# A nanobody against a RelE/ParE family toxin

The target is a RelE/ParE family toxin from a type II toxin-antitoxin system of Actinomycetes, possibly a single domain of the protein. The site spans several strands and nearby loops, including the end of the chain.

Target sequence: MADVRFDSEPYVVYTELEKRVSSDLLAGIDDALDLLEEDPGDARVRRRSFRDGLWGIPVRDRIDDWLIVWEFHDTMPDAVVIRYLGTDPFA

Starting nanobody: QVQLVESGGGLVQAGGSLRLSCAASGRTSSIKVVGWFRQAPGKERESVAAIMFILGLTHYADSVKGRFTISRDNSKNTVYLQMNSLKPEDTAVYYCAAKEEVGGNREESYDYWGQGTQVTVSS

The predicted pose of the binder on its target:
């Protein structure tokens, strides 16, 4: 299992989603993060590649699709870092 | 207010290369995404490539993947489009566009547009 960490900005986005009434979007994000925690090598958490080692997980939403961008931590091989969580800038 | 100026267009033979530049001026610190669009005669304008500044994330149309590269000079408020292995089908007016908010890649989401630069690829 991987240790899932957040940069400051995606963490704020995530916690704001948690404060709202439960949504299909938050459920989809949580499912993606659970897959990432279970196995960062899973193809479902590597759906997009932006550069070597920087991966994207698309998450469907009724209004605008979202994107999770992650990579392995620089120095902690069992940790991954969420670098971006928000609407998909390319969809 | 932001102004965008494209340069680097011209005439090139098929198989050749060009590098387009998009220089931004004004209140550029608010820009989050820059995209390149193109419009060929009789066709709708289409997205070619885009870059999100915060992470350097890039996206390309399928028709240009592996041939075109978008990049940014972080110190100079300039975004480049390197176009290699050019084909006559790449002939179009190329526009750079910028937006202040992340989200969407449709042309309607872009706040600022350049005047365009002509690229002509001859057989």
């Amino acid at each position: 299992m991987a240790d899932v960490r957040f940069d400051s900005e995606p963490y704020v986005v995530y916690t704001e989603l948690e404060k709202r009434v439960s949504s299909d979007l938050l459920a989809g994000i949580d499912d993606a993060l659970d897959l990432l925690e279970e196995d960062p090598g899973d193809a479902r958490v590597r759906r997009r590649s932006f550069r070597d080692g920087l991966w994207g997980i698309p998450v469907r939403d009724r209004i605008d699709d979202w994107l999770i961008v992650w990579e392995f931590h620089d120095t902690m091989p069992d940790a991954v870092v969420i670098r971006y969580l928000g609407t998909d800038p390319f969809a | 207010q932001v102004q965008l100026v494209e340069s680097g267009g011209g005439l090139v033979q098929a198989g050749g290369s060009l590098r387009l530049s998009c220089a931004a001026s004004g209140r550029t610190s608010s820009i989050k995404v820059v995209g390149w669009f193109r419009q060929a005669p009789g066709k709708e304008r289409e997205s070619v490539a885009a870059i999100m500044f915060i992470l350097g994330l890039t996206h390309y149309a399928d028709s240009v993947k592996g041939r075109f590269t978008i990049s940014r000079d972080n110190s100079k408020n300039t975004v480049y489009l390197q176009m290699n292995s050019l084909k006559p089908e790449d002939t179009a007016v190329y526009y750079c566009a910028a937006k202040e908010e992340v989200g969407g890649n449709r042309e309607e989401s872009y706040d600022y547009w350049g005047q365009g630069t002509q690229v002509t690829v001859s057989s």

Residues are numbered sequentially along each chain, not by an antibody scheme. Initially, the binder's CDR2 lies against target F50, V69, R83, Y84, P89 and F90, while CDR3 follows the target's tail from D88 to A91.

All structures and binding changes here are computed predictions, not experimental observations. Each variant is compared with its parent, the best design so far.

## R106N

What does R106N do in CDR3? It is predicted to be harmless, with no real gain, so the parent stays. Neither arginine nor asparagine holds a steady contact with the target in this design.

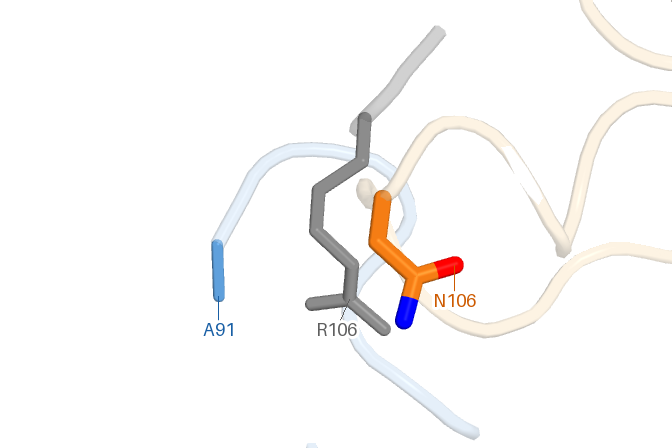
R106N near target A91, with the old side chain gray, the new one orange and the target's residues blue. The close-ups each come from a single predicted structure, whose polar contacts are dashed; the discussion ignores those that don't recur across predictions.

## K99R

Does K99R, also in CDR3, make a difference? Predicted affinity is about level, and the swap is not kept. Lysine only grazes target P89, whereas arginine donates a hydrogen bond to its backbone. An added bond need not improve a design.

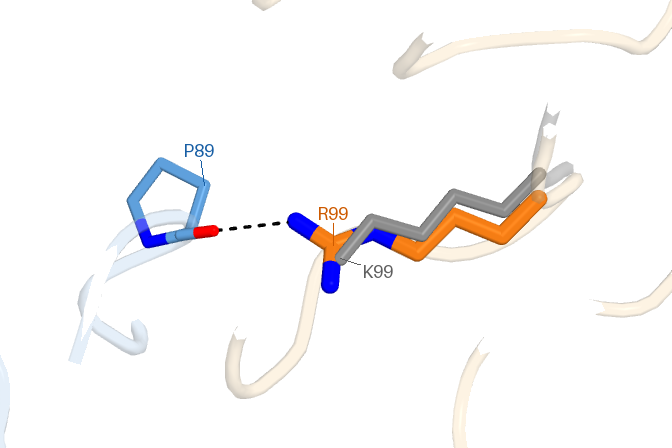
K99R beside target P89.

## N105V

How does N105V fare? It comes out behind in the prediction. Binder N105 rests on target F90 and A91 and forms a backbone-to-backbone hydrogen bond with A91. Valine's branching may disfavor that backbone shape, but the variant cannot be placed reliably.

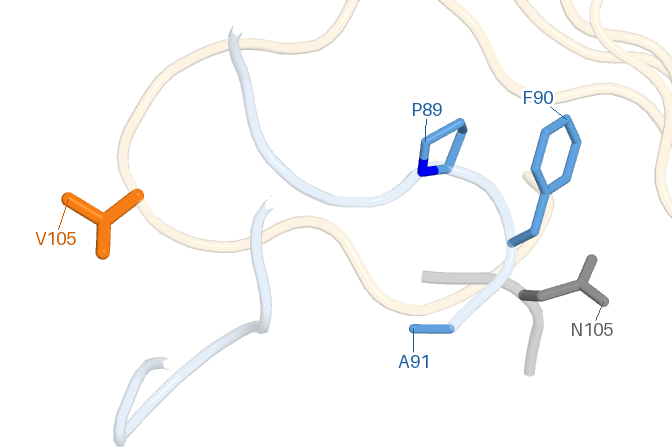
N105V laid onto the parent's pose, with target P89, F90 and A91.

## L55Y

What happens when L55Y puts a ring into CDR2? Predicted affinity falls. The parent's leucine lies against target R83, whose side chain has a long nonpolar stem. Tyrosine may fit there less well, although its position is uncertain.

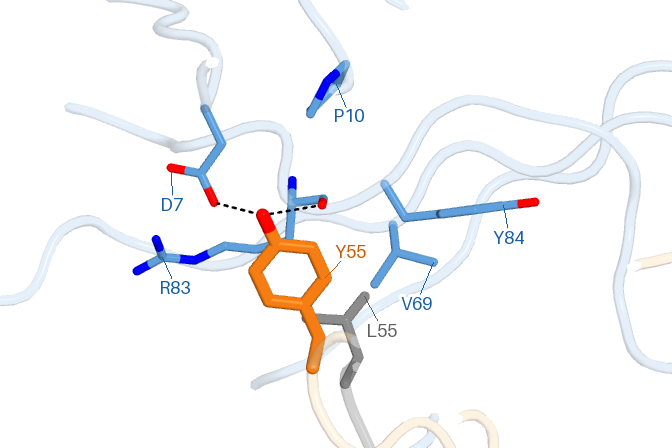
L55Y among target D7, P10, V69, R83 and Y84.

## L55A

And if L55A shrinks the same side chain? This swap is predicted to be harmful. No dependable pose emerges, but alanine is plausibly too short to replace leucine against target R83.

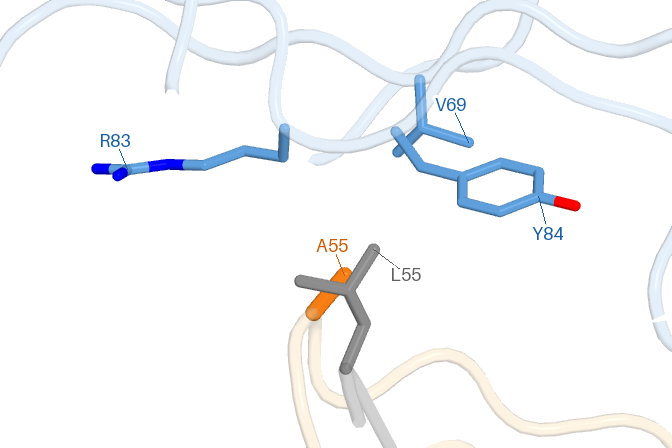
L55A with target V69, R83 and Y84.

## L55W

Where does L55W, with the largest side chain, land? It falls behind the parent in the prediction, again without a trustworthy placement. Since both larger and smaller residues lose, the space beside target R83 seems to suit leucine's size.

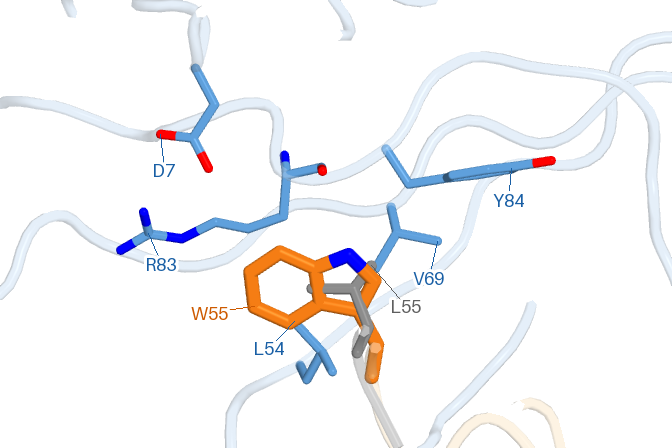
L55W with target D7, L54, V69, R83 and Y84.

## H59D

What follows when H59D adds a negative charge to CDR2? Predicted affinity rises sharply, and this variant becomes the parent. Histidine leans on target F90; aspartate keeps that contact and adds a salt bridge to target R48. The charge pair is the likeliest reason, though binder V33 also gains contact with target P89.

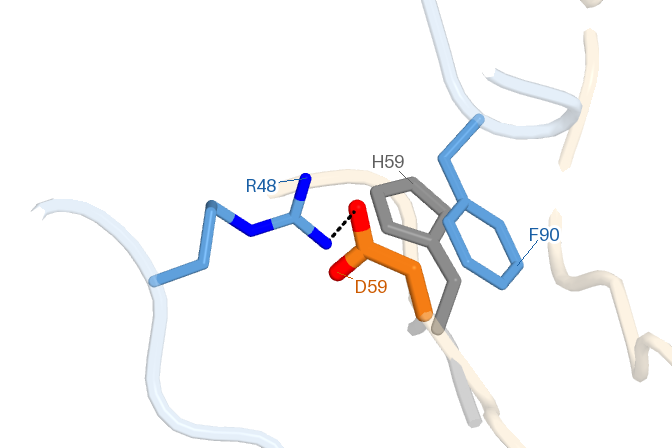
H59D with target R48 and F90.

## G104N

How does CDR3 respond to G104N? The swap is predicted to be advantageous and is carried forward. Glycine only brushes target D64, D88, P89 and A91, while asparagine sits against D64 and hydrogen-bonds to it. This apparently outweighs two losses: binder V33's contact with target P89, and binder V102's backbone hydrogen bond to target T87.

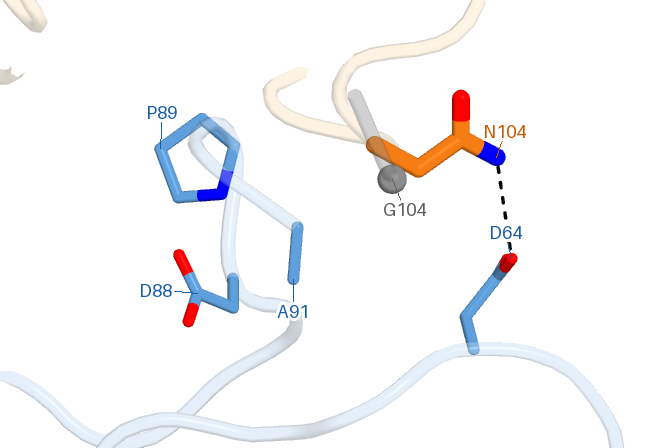
G104N with target D64, D88, P89 and A91.

## V34A+I54F

What do V34A+I54F do together? The pair comes out ahead in the prediction and joins the parent. Binder position 34, in CDR1, has no steady target contact before or after. In CDR2, I54 hardly reaches target Y84, whereas F54 packs against it. Binder N105 meanwhile stops packing on target A91. The aromatic contact is a plausible cause, but neither swap is tested alone.

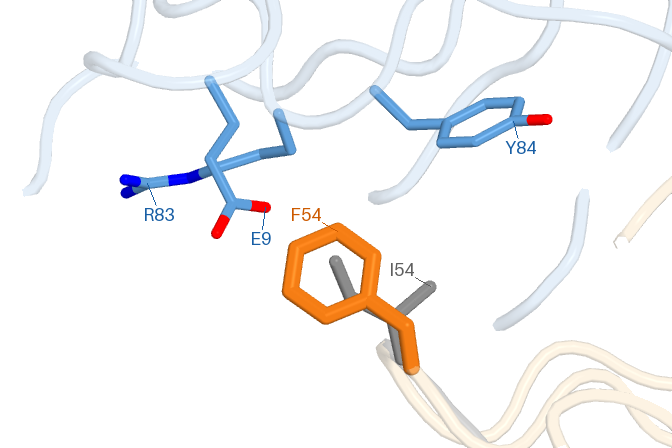
I54F with target E9, R83 and Y84.

## L57I

Does moving a side-chain branch with L57I matter? Predicted affinity drops, so leucine stays. Both isomers touch target F50 and F90, but the surroundings shift. Binder M52 loses target P89, and binder G103 loses its backbone hydrogen bond to target T87. Binder L55, V102 and N105 gain packing on target V69, Y84 and A91, respectively, which seemingly fails to compensate.

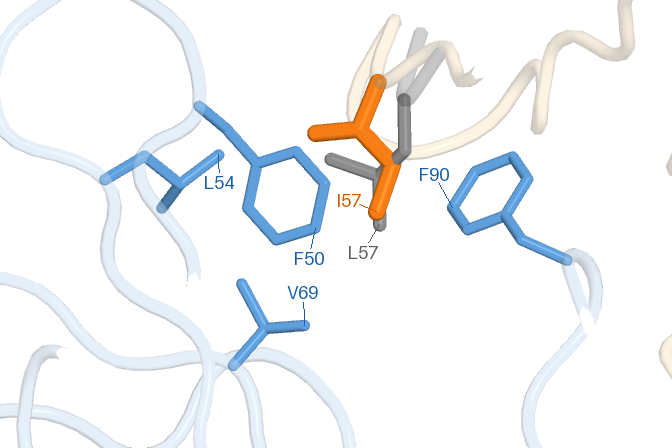
L57I with target F50, L54, V69 and F90.

## D59H+N104G

What if D59H+N104G restores two starting residues? The variant comes out far behind in the prediction. The salt bridge to target R48 disappears, as do position 104's hydrogen bond and packing with target D64. The backbone bond to target T87 moves from binder G103 to V102. The result agrees with the earlier single swaps, though it cannot apportion the loss.

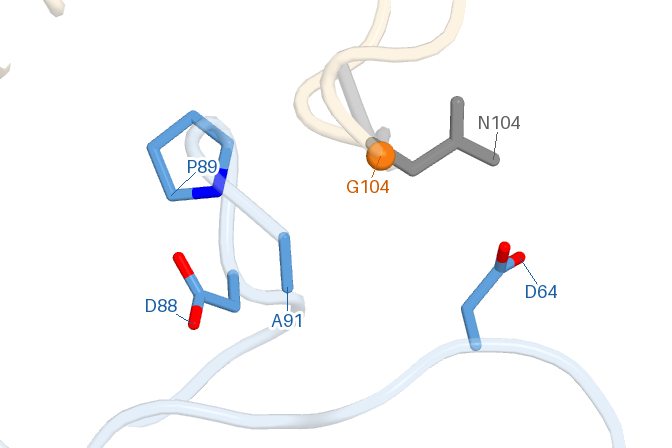
N104G with target D64, D88, P89 and A91.

## N104I

How does the nonpolar swap N104I compare? It is predicted to be severely damaging. Isoleucine is near asparagine in size, but its side chain cannot hydrogen-bond to target D64 and may strain the loop. Both explanations are tentative, since the variant has no reliable pose.

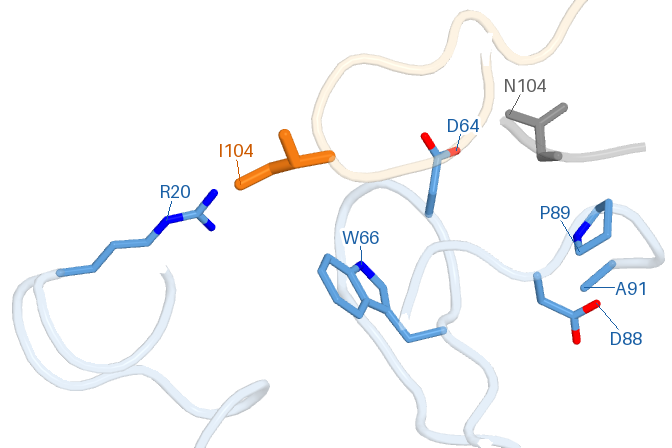
N104I laid onto the parent's pose, with target R20, D64, W66, D88, P89 and A91.

## M52Y+L55Y

What comes of two tyrosines, M52Y+L55Y? Predicted affinity falls steeply, and the binder's placement becomes uncertain. In the parent, M52 lies on target Y84 and P89, and L55 on target R83. The rings may crowd this surface. L55Y loses alone in an earlier parent, so M52Y's share is unknown.

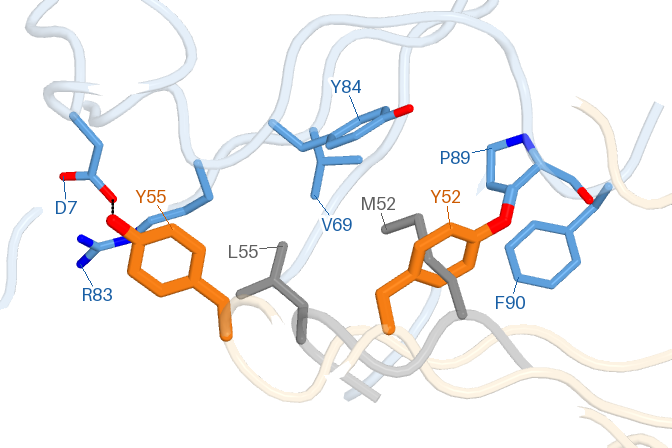
M52Y+L55Y with target D7, V69, R83, Y84, P89 and F90.

## M52R

What about M52R, which keeps a long, flexible side chain? It is predicted to be very harmful. The model settles on no convincing pose, but burying a charge where methionine meets target Y84 and P89 would probably be costly.

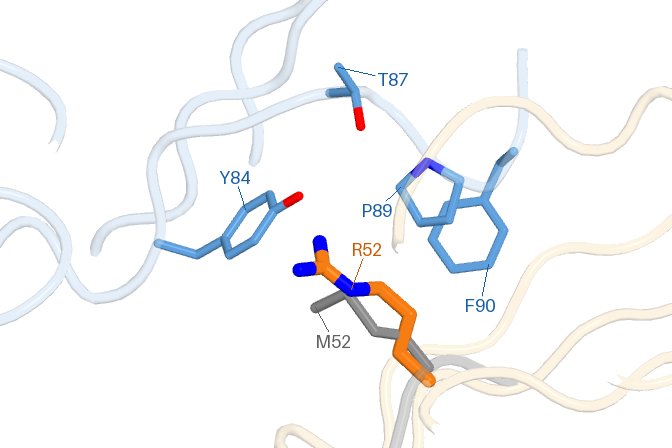
M52R laid onto the parent's pose, with target Y84, T87, P89 and F90.

## L57H

What is the effect of L57H? The prediction puts it far behind the parent. Leucine contacts the rings of target F50 and F90, a greasy patch that likely suits polar histidine poorly. The new contacts cannot be modelled with confidence.

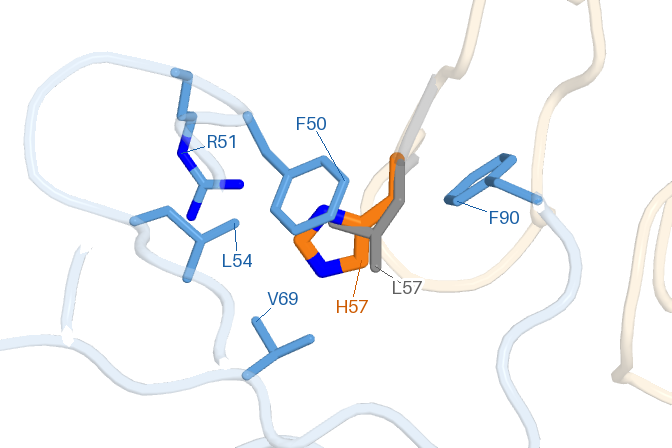
L57H laid onto the parent's pose, with target F50, R51, L54, V69 and F90.

## L55I

How does L55I, a change of shape at equal size, turn out? Predicted affinity plunges. Isoleucine keeps target R83 and adds V69, while binder L57 and V102 gain target V69 and Y84, respectively. However, binder M52 loses target P89, and binder F54 loses target Y84. Branching nearer the backbone may displace these neighbors, whose contacts appear to matter more than those gained.

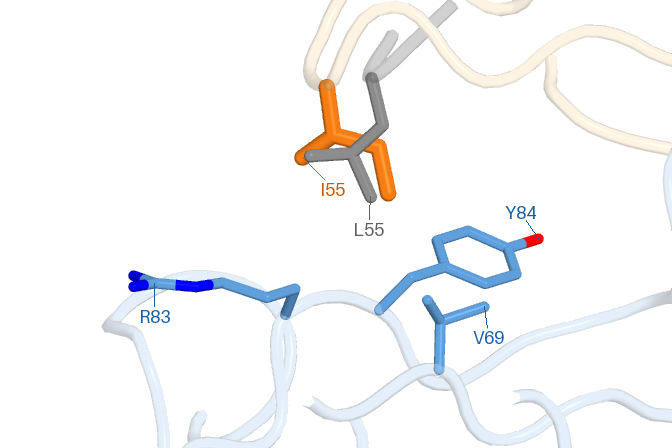
L55I with target V69, R83 and Y84.

## What this target wants from a binder

The best design carries V34A+I54F+H59D+G104N. It comes out far ahead of the start in the prediction, with a confidently modelled interface.

Final sequence: QVQLVESGGGLVQAGGSLRLSCAASGRTSSIKVAGWFRQAPGKERESVAAIMFFLGLTDYADSVKGRFTISRDNSKNTVYLQMNSLKPEDTAVYYCAAKEEVGNNREESYDYWGQGTQVTVSS

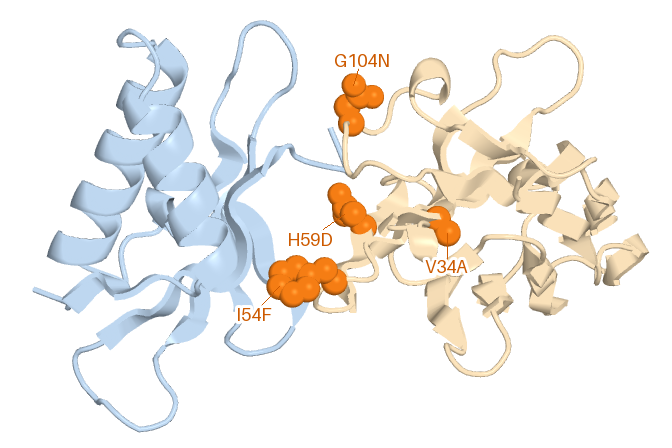
The final complex, with the target pale blue, the binder pale orange and the side chains that differ from the start as orange spheres.

The predictions favor a largely nonpolar CDR2 face: binder A50 on target F90, M52 on target Y84 and P89, L55 on target R83, and L57 on target F50 and F90. Binder F54 adds an aromatic contact with target Y84, though its predicted benefit is seen only alongside V34A.

They also favor two polar anchors: aspartate at binder 59 for target R48, and asparagine at binder 104 for target D64. Elsewhere in CDR3, V102 and N105 rest on target P89 and F90, while the backbones of G103 and N105 bond to target T87 and A91. Binder R106, replaceable at the start, forms a salt bridge with target D64 in the final model and may no longer be free to change.

The predictions argue against arginine at binder 52, histidine at 57, resizing L55, and branched nonpolar residues at 104 or 105. Even isoleucine is a poor substitute for leucine at 55 or 57, suggesting that this surface selects for shape as well as hydrophobicity.